The target is a DUF4258 domain-containing protein from the Brucella/Ochrobactrum group.

Target sequence: MNLTAHASARMQQRAFPRHVVEAIMQYGAGQIVRGAESIMLDRRALRMAAEVDNRLAIELERYRGAYVIVGDSGQIVAVARRKRRLKH

Starting antibody Fv, with heavy (H:) and light (L:) chains each numbered sequentially: VH: QVHLQQSGAELLRPGTSVKMSCKASGYTRRLLVLGWTKQRPGHGLEWIGDIGPYYRQINYNEKFKGKATLTADKSSSTAYMQFSSLTSEDSAIYYCARAVFLLSLGINYLYWGQGTSVTVSS VL: DIILTQDELSNPVTSGESVSISCRSSKSLVDSEGNTSLNWFLQRPGQSPQLLIYLASNRLSGVSDRFSGSGSGTDFTLEISRVKAEDVGVYYCQQRLDGTLTFGGGTKLEIK

Backbone model:
């Protein structure tokens, strides 16, 4: 896994184990916004993980909504949790 | 669900080259790590190498360095393996396999293509 | 290179019986984090390999609980209880300590 120094520090600070980051990359739904890919561990991703390894899926539940930003060179540049949607 | 579609069978002459492909499709078609394995008739499995385009890593079995060249195209979710200087010993089925990361960071080849048959005849 | 040795089964197995398949490594497969880097694959006739067990004992979802992996260090066993016709094929152990990947020679399972 190719991490920037910033992403590595955020992984530790946010308590994201490496296997959680790898699971986001493996199962997460991605979209490209302004040249970067945002990959999120959503409910569909958790169901996909459970079909392969139920024990992993159980651990991943507490990380639902976590996401990874992949830069245009293929590096992981950020790892974070989603914030609640703003209400109107 | 991931599907790996490998290119069709090849019949080739000694001394030539071949380039075979492995295209991922399905929900998780993102190429994380894609490995290649050789199986000659009546023989076991032999690892050639793997490529991780997101990780900018290519690993080769030492036996195949200079023989095999691994490349990948993230935009088409396709990996390629080129074999050079073909001999009859290269006649085999070649499998691609996509890794998943499970409870550990280890590479675990979960999804496999159906193989590409290569026959090298004089 | 790490050499994985698998014994042959002496005879075809009777359907419904249990069978043990061994794998021995020339070097300990415990990595620097304490994980045992040993996988088991099944290749049914005419099919691609299928991953059954990773890290010596962890069964993938969808793999029957009749399959059980055990062992540590250099000696590993795959147990198959109540053997069925669908279990016929060649079983390979596989290691990837330090980035180099090798397979065992395979153990053929046949049912009489």
């Amino acid at each position: 896994m190719n991490l920037t120094a910033h992403a590595s520090a955020r992984m530790q600070q946010r308590a994201f184990p490496r296997h959680v980051v790898e699971a986001i990359m493996q199962y997460g739904a991605g979209q490209i916004v302004r040249g970067a890919e945002s990959i999120m561990l959503d409910r569909r991703a958790l169901r996909m993980a459970a079909e392969v390894d139920n024990r992993l899926a159980i651990e991943l539940e507490r990380y639902r909504g976590a996401y990874v930003i992949v830069g245009d060179s293929g590096q992981i540049v950020a790892v974070a949790r989603r914030k609640r949607r703003l209400k109107h | 669900q991931v599907h790996l579609q490998q290119s069709g069978a090849e019949l080739l002459r000694p001394g030539t080259s071949v380039k075979m492909s492995c295209k991922a499709s399905g929900y998780t078609r993102r190429l994380l790590v894609l490995g290649w394995t050789k199986q000659r008739p009546g023989h076991g499995l032999e690892w050639i190498g793997d490529i991780g385009p997101y990780y900018r890593q290519i690993n080769y079995n030492e036996k195949f360095k200079g023989k095999a060249t691994l490349t990948a195209d993230k935009s088409s979710s396709t990996a390629y393996m080129q074999f050079s200087s073909l001999t009859s010993e290269d006649s085999a089925i070649y499998y691609c396999a996509r890794a998943v990361f499970l409870l550990s960071l280890g590479i675990n080849y979960l999804y496999w293509g159906q193989g590409t048959s290569v026959t090298v005849s004089s | 290179d790490i050499i994985l040795t698998q014994d042959e089964l002496s005879n075809p197995v009777t359907s419904g019986e249990s069978v043990s398949i061994s794998c021995r490594s020339s070097k300990s497969l415990v990595d620097s984090e304490g994980n045992t880097s040993l996988n088991w694959f099944l290749q049914r006739p005419g099919q691609s390999p299928q991953l059954l067990i990773y890290l010596a004992s962890n069964r993938l979802s969808g793999v029957s609980d009749r399959f059980s992996g055990s062992g540590s260090g250099t000696d590993f066993t795959l147990e198959i209880s109540r053997v069925k016709a669908e279990d016929v094929g060649v079983y390979y152990c596989q290691q990837r300590l330090d980035g180099t990947l090798t397979f065992g020679g395979g153990t053929k399972l046949e049912i009489k």

Nothing here was measured in a laboratory: every structure and every effect on binding is a computed prediction.

## Variant 1

Problem: In CDR-H1, H:Y27 hydrogen-bonds to the backbone of target Y27 and rests against R44 and M48. In CDR-L2, L:N58 bonds to target R55, and L:S61 to the backbone of V52 and N54. Do H:Y27→E, L:N58→E and L:S61→M favour or disfavour complex formation?

Solution: They are predicted to disfavour it, and the starting antibody remains the working design. The variant cannot be placed reliably on the target. Losing an aromatic ring and a small hydroxyl may outweigh any attraction between the glutamates and the target's arginines.

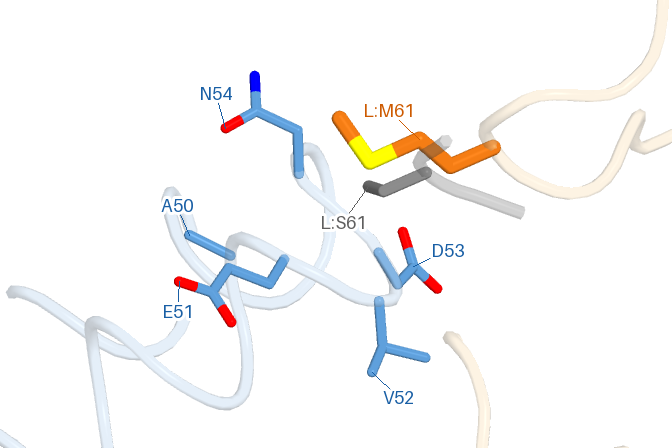
L:S61→M beside target A50 to N54, with the old side chain gray, the new one orange and target residues blue. These views use one predicted model apiece and draw its polar contacts as dashes; the text counts only contacts that most of the models share.

## Variant 2

Problem: H:R30 forms a salt bridge with target E37, bonds to the backbone of M25 and G28, and touches I39. In CDR-H3, H:L105 meets target R18 and H:L110 meets V52. Are H:R30→I, H:L105→S and H:L110→V likely to make the binder stickier?

Solution: No, it is predicted to be less sticky, and its position is uncertain. Isoleucine cannot reproduce arginine's charge or side-chain hydrogen bonds, though the shortened CDR-H3 residues may also matter.

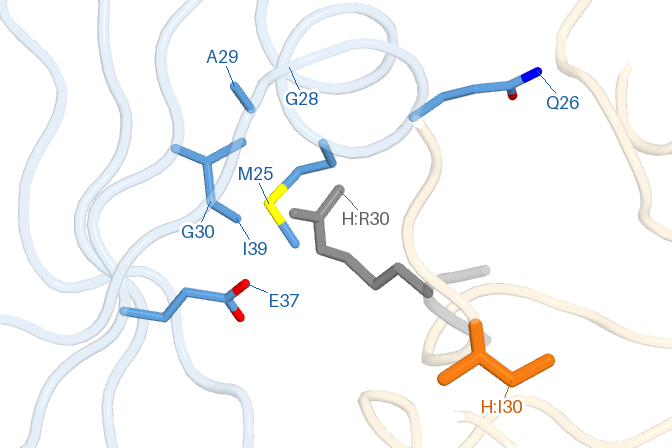
H:R30→I near target M25, G28, E37 and I39.

## Variant 3

Problem: H:R56 lies against target S73 and H:F101 against E22. L:N58 bonds to target R55, which L:R59 only grazes. Do H:R56→E, H:F101→W, L:N58→T and L:R59→F cost any binding?

Solution: Yes, a loss is predicted, and no dependable binding arrangement emerges. Tryptophan may be too bulky beside the target helix carrying E22, but its effect cannot be separated from the other swaps.

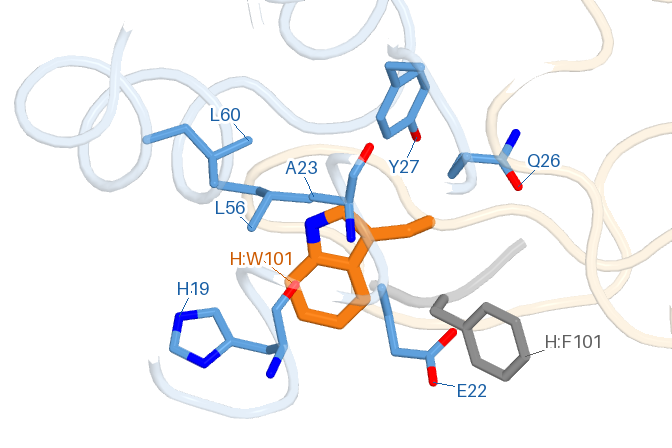
H:F101→W, laid onto the earlier design's pose, near target E22, A23, Q26 and Y27.

## Variant 4

Problem: H:L32 sits against target M25 and Q26, H:F101 meets E22, and H:Y111 brushes V52. How would binding shift with H:L32→F, H:F101→Y and H:Y111→F?

Solution: It is predicted to weaken, with no trustworthy placement. The swaps look conservative, yet enlarging both H:32 and H:101 could crowd the same target helix.

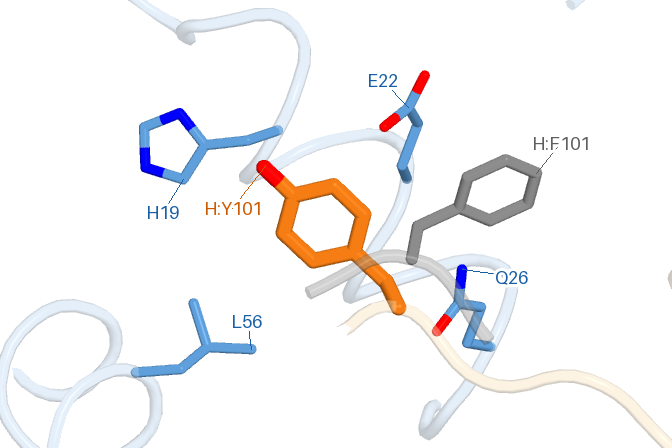
H:F101→Y near target H19, E22, Q26 and L56.

## Variant 5

Problem: H:L32 contacts target M25 and Q26, and H:L105 contacts R18. H:L102 skims target V52, D53 and L56, while L:R59 skims R55. Is binding worse or better with H:L32→W, H:L102→F, H:L105→Y and L:R59→S?

Solution: Worse, in the prediction. The new contacts cannot be read with confidence. Another ring at H:32 accompanies another loss, hinting that space there is limited.

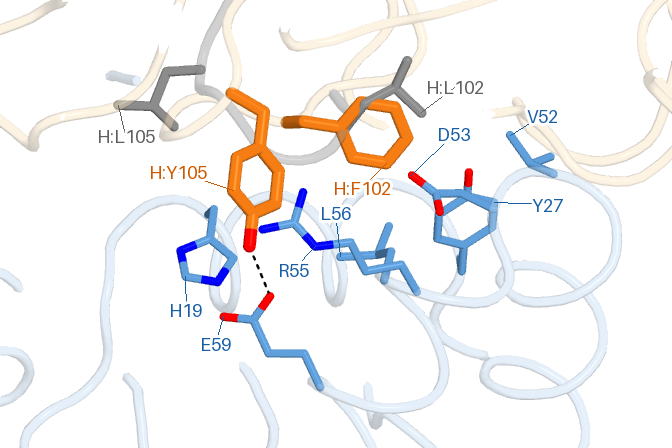
H:L102→F and H:L105→Y near target H19, V52, D53 and L56.

## Variant 6

Problem: H:R29 has no lasting target contact, L:N58 bonds to target R55, and L:R59 is at that arginine's edge. Could you please tell me whether H:R29→N, L:N58→G and L:R59→Y lose or gain affinity?

Solution: They gain predicted affinity, and this becomes the working design. H:N29 and L:G58 hold no steady contact, and L:Y59 just reaches target D53. Elsewhere, H:T28 and H:K74 gain bonds to the backbone of target Q26 and S73 respectively, and H:R30 settles against M25. The swapped residues' contacts do not explain the gain, although removing positive charge near target R55 may help.

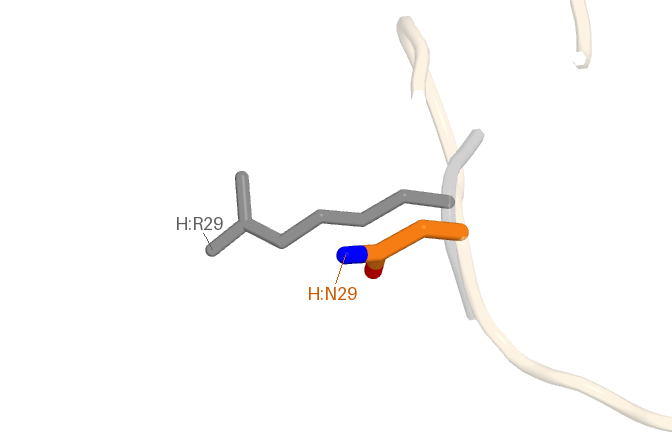
H:R29→N, with no target residue close enough to be drawn.

## Variant 7

Problem: H:L31 makes no steady contact, H:Y55 in CDR-H2 touches target M1, and H:L103 touches L56. Is complex formation favoured or disfavoured by H:L31→N, H:Y55→Q and H:L103→Y?

Solution: Disfavoured, according to the prediction. With the variant's position unresolved, no contact explains why. Even H:L31 could matter, by supporting its loop.

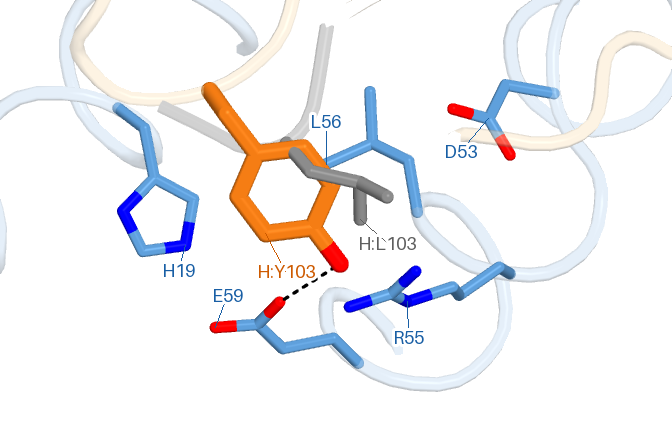
H:L103→Y near target D53, R55, L56 and E59.

## Variant 8

Problem: H:Y27 bonds to the backbone of target Y27 and leans on R44 and M48. Framework residue L:Y54 bonds to target D53, and L:S61 nestles against V52, bonding to its backbone. Should H:Y27→F, L:Y54→E and L:S61→V make the binder stickier?

Solution: No, it is expected to be far less sticky, and it finds no convincing placement. Each swap removes a hydroxyl, and glutamate at L:54 could also repel target D53.

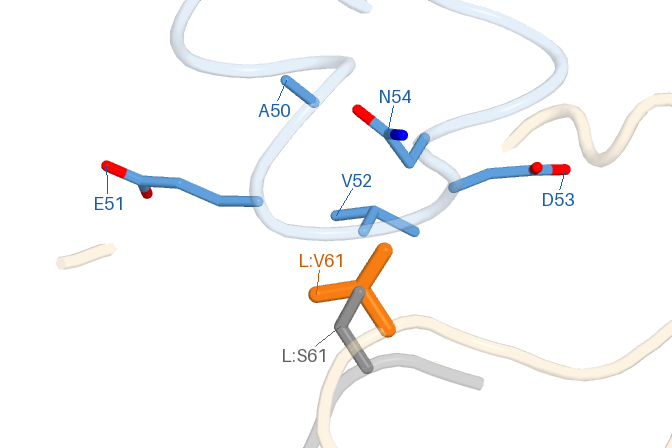
L:S61→V beside target A50 to N54.

## Variant 9

Problem: H:Y55 touches target M1, while H:L105 and L:G58 have no stable contacts in the working design. Is there a binding cost to H:Y55→Q, H:L105→D and L:G58→Y?

Solution: No, binding is predicted to improve, and all three swaps are carried forward. H:D105 meets target R18 and bonds to the backbone of H19, L:Y58 lies against R55, and H:Q55 grazes E22 and I76. H:T28 also comes to rest on target Q26. Aspartate plausibly suits the basic patch, while tyrosine offers arginine a flat face. H:Y55→Q also appeared in variant 7, so its own value is unclear.

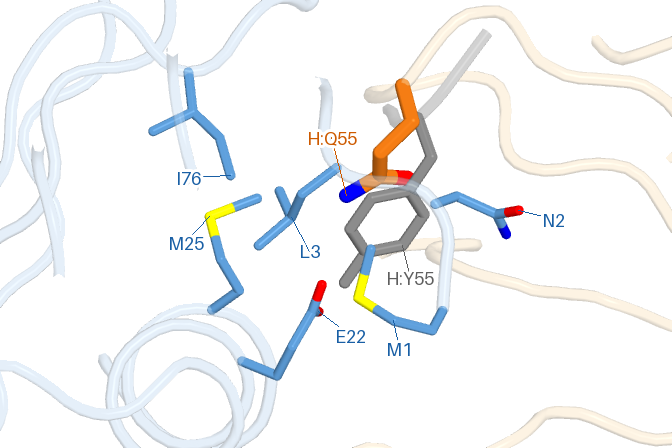
H:Y55→Q near target M1, E22, M25 and I76.

## Variant 10

Problem: H:V33 has no steady contact, H:F101 meets target E22, and H:L103 meets R55 and L56. L:Y54 touches and bonds to target D53. How would binding respond to H:V33→I, H:F101→P, H:L103→Y and L:Y54→N?

Solution: It is predicted to strengthen, giving a new working design. H:P101 fits against target E22, A23, Q26 and Y27, and its backbone bonds to Y27. H:Y103 spans target R55, L56 and E59, with a backbone bond to D53. H:I33 and L:N54 make no lasting contact.

Nearby, H:R98 bonds to target Q26, H:L102 meets D53 and the H:S104 backbone bonds to E59, although H:D105 loses its bond to H19 and H:T28 leaves Y27. Compact, rigid proline may let CDR-H3 sit closer. H:L103→Y was also in variant 7, so it does not guarantee a gain.

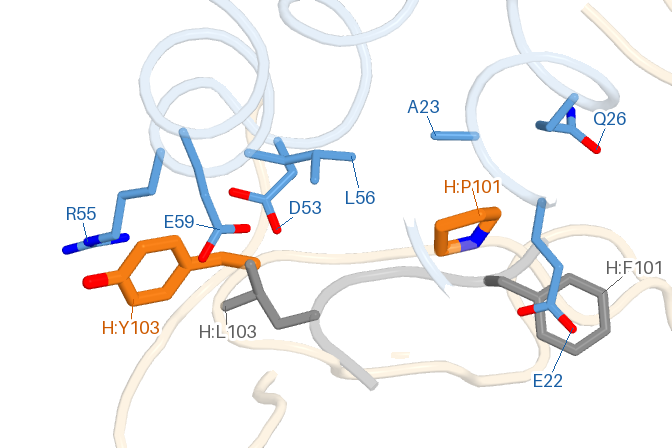
H:F101→P and H:L103→Y near target E22, A23, Q26, R55, L56 and E59.

## Variant 11

Problem: H:R30 pairs with target E37, bonds to the backbone of M25 and G28, and touches M25 and I39. H:Y54 covers target M25, V70 and G74, and H:V100 meets Q26. Do H:R30→I, H:Y54→W and H:V100→N make binding worse or better?

Solution: Predicted binding is far worse, with no reliable placement. Losing the arginine is again a suspect, but the other swaps may also disturb the fit around target M25 and Q26.

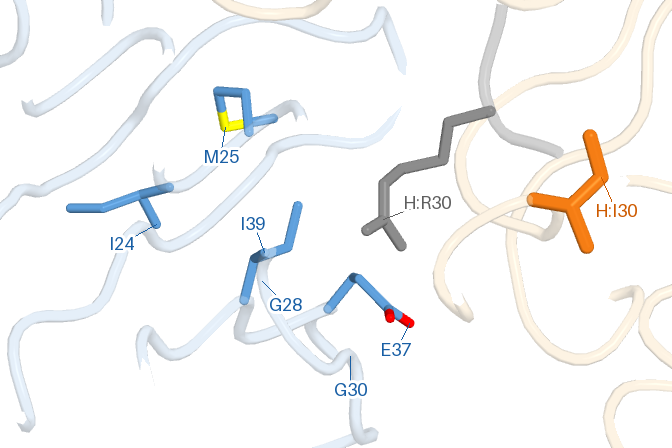
H:R30→I near target M25, G28, E37 and I39.

## Variant 12

Problem: H:L102 touches target D53. H:Y103 bonds to D53 through its backbone and covers R55, L56 and E59, while L:L60 skims V52 and D53. Would you kindly say whether H:L102→Y, H:Y103→K and L:L60→W lose or gain affinity?

Solution: They lose a great deal of predicted affinity, and the binding arrangement becomes uncertain. Lysine might pair with target E59, but it lacks the ring and brings positive charge beside R55. The added aromatics could also crowd target D53.

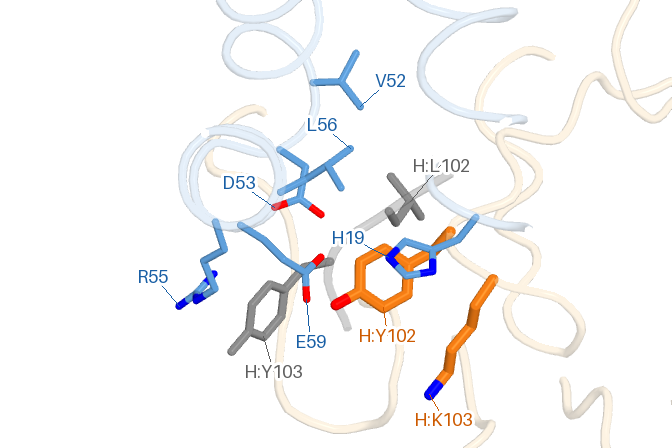
H:L102→Y and H:Y103→K, laid onto the earlier design's pose, near target D53, R55, L56 and E59.

## Variant 13

Problem: H:Y103 bonds to target D53 and spans R55, L56 and E59. H:I107 grazes target E22, and the L:Y59 backbone bonds to R55. Do H:Y103→L, H:I107→R and L:Y59→R favour or disfavour the complex?

Solution: They are predicted to disfavour it strongly. H:L103 keeps target R55 and L56 but loses D53 and E59, and neither arginine finds a steady partner. The backbone bonds from H:P101 to target Y27 and H:S104 to E59 disappear too, suggesting that CDR-H3 is less well seated.

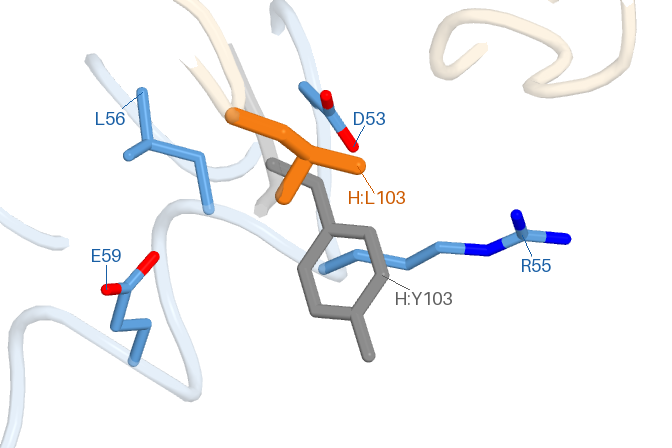
H:Y103→L near target D53, R55, L56 and E59.

## Variant 14

Problem: H:Q55 brushes target R18 and E22, H:Y103 engages D53, R55, L56 and E59, H:D105 touches H19, and L:Y58 lies against R55. Will restoring the starting residues with H:Q55→Y, H:Y103→L, H:D105→L and L:Y58→N make the binder stickier?

Solution: No, it is predicted to be much less sticky. H:L105 and L:N58 lose steady contact, and H:L103 keeps the bond to target D53 but misses E59. New contacts, including H:Y55 with target I76, do not compensate. The H:P101 and H:S104 backbone bonds vanish again. Since H:Y103→L is shared with variant 13, the tyrosine may support the loop's fit.

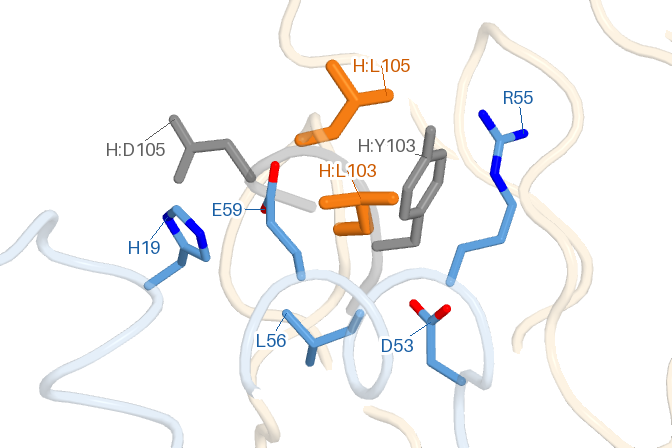
H:Y103→L and H:D105→L near target H19, D53, R55, L56 and E59.

## Variant 15

Problem: H:R30 engages target M25, G28, E37 and I39, L:Y58 rests on R55, and L:G99 in CDR-L3 has no steady contact. Do H:R30→I, L:Y58→N and L:G99→S cost any binding?

Solution: Yes, the predicted loss is large. H:I30 retains only a touch on target M25, L:N58 bonds to D53 instead of meeting R55, and L:S99 finds no partner. H:Y27 also loses its hold on target Y27 and R44, while CDR-H2 picks up S73 and N2. Every variant carrying H:R30→I fares worse, which suggests that the arginine anchors CDR-H1, though the swap is never tested alone.

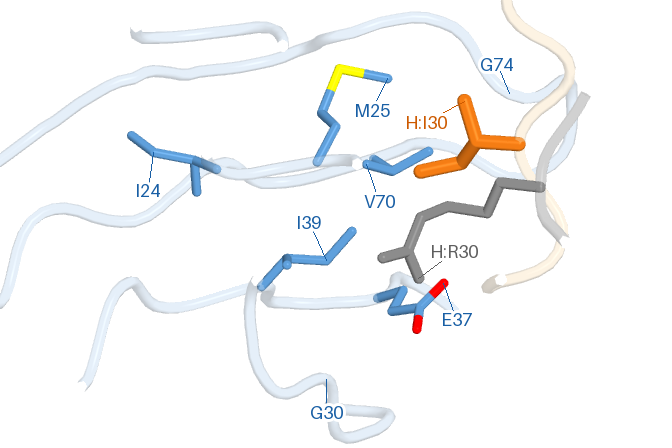
H:R30→I near target M25, E37 and I39.

## Variant 16

Problem: H:L32 meets target M25 and Q26, H:Q57 skims R18, and H:P101 fits against E22, A23, Q26 and Y27. L:S61 bonds to the backbone of target A50, V52, D53 and N54. How would H:L32→T, H:Q57→D, H:P101→Y and L:S61→I shift binding?

Solution: It is predicted to weaken sharply, leaving no credible placement. Tyrosine may undo proline's close fit, and isoleucine lacks serine's hydroxyl. H:L32 has now been both enlarged and shrunk in losing variants, so its particular shape may matter.

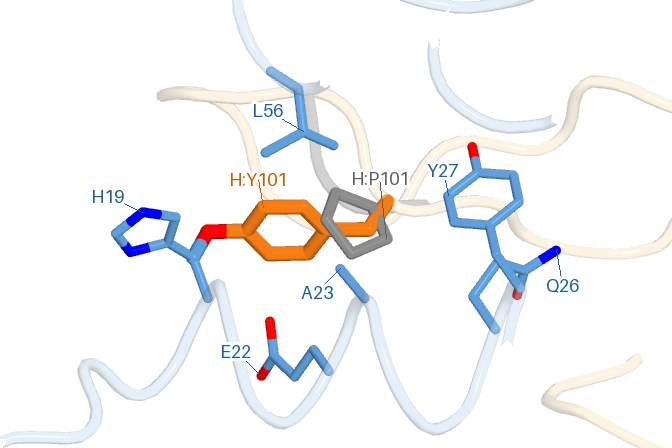
H:P101→Y near target E22, A23, Q26 and Y27.

## Variant 17

Problem: H:R56 touches target Q75, H:Q57 grazes R18, and L:L60 grazes V52 and D53. Is binding worse or better with H:R56→K, H:Q57→F and L:L60→W?

Solution: Far worse, as modelled. The binder shifts on the target. H:K56 only skims target S73 and Q75, and neither new ring holds a contact. H:Y27 loses its bond to target Y27 and its contact with R44, and H:V100 leaves Q26. Bulk at the rim may displace the central contacts, as L:L60→W also accompanied a large loss in variant 12.

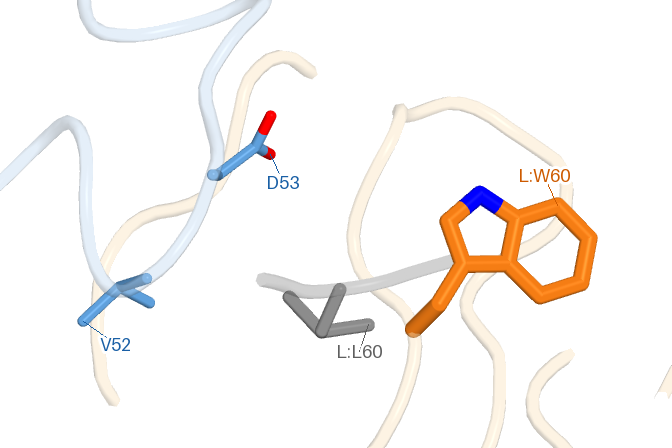
L:L60→W near target V52 and D53.

## What the target wants

Variant 10 is the best design overall. It is predicted to bind far better than the start, with moderate confidence in the modelled interface. It carries H:R29→N, H:V33→I, H:Y55→Q, H:F101→P, H:L103→Y, H:L105→D, L:Y54→N, L:N58→Y and L:R59→Y.

Final sequence: VH: QVHLQQSGAELLRPGTSVKMSCKASGYTNRLLILGWTKQRPGHGLEWIGDIGPYQRQINYNEKFKGKATLTADKSSSTAYMQFSSLTSEDSAIYYCARAVPLYSDGINYLYWGQGTSVTVSS VL: DIILTQDELSNPVTSGESVSISCRSSKSLVDSEGNTSLNWFLQRPGQSPQLLINLASYYLSGVSDRFSGSGSGTDFTLEISRVKAEDVGVYYCQQRLDGTLTFGGGTKLEIK

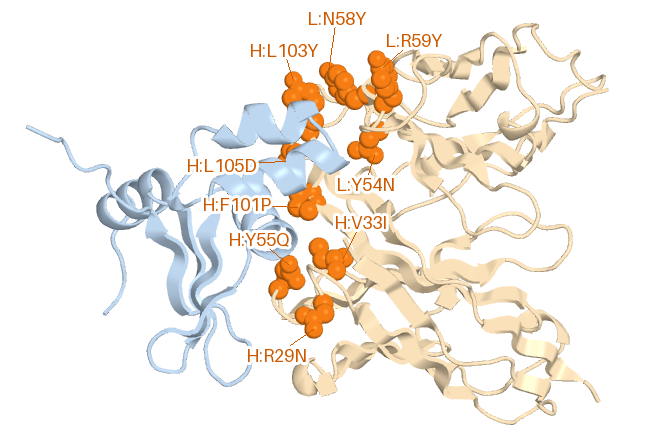
The final complex, with the target pale blue, the binder pale orange and side chains that differ from the start as orange spheres.

Because the swaps always came in groups, each positional preference is an inference. Around target M25 to G28, the predictions favour arginine at H:30, reaching to E37, and tyrosine at H:27, combining backbone hydrogen bonding with contact on R44 and M48. Leucine at H:32 and tyrosine at H:54 supply hydrophobic cover for target M25.

In CDR-H3, they favour compact proline at H:101 against target E22 to Y27, tyrosine at H:103 across R55, L56 and E59, and aspartate at H:105 near H19. In CDR-L2, they favour tyrosines at L:58 and L:59 by target R55, and a small hydrogen-bonding serine at L:61 against the backbone from A50 to N54.

The predictions argue against replacing H:R30 or L:S61 with hydrophobic residues, putting aromatic rings at H:32, H:101 or L:60, and adding positive charge beside target R55.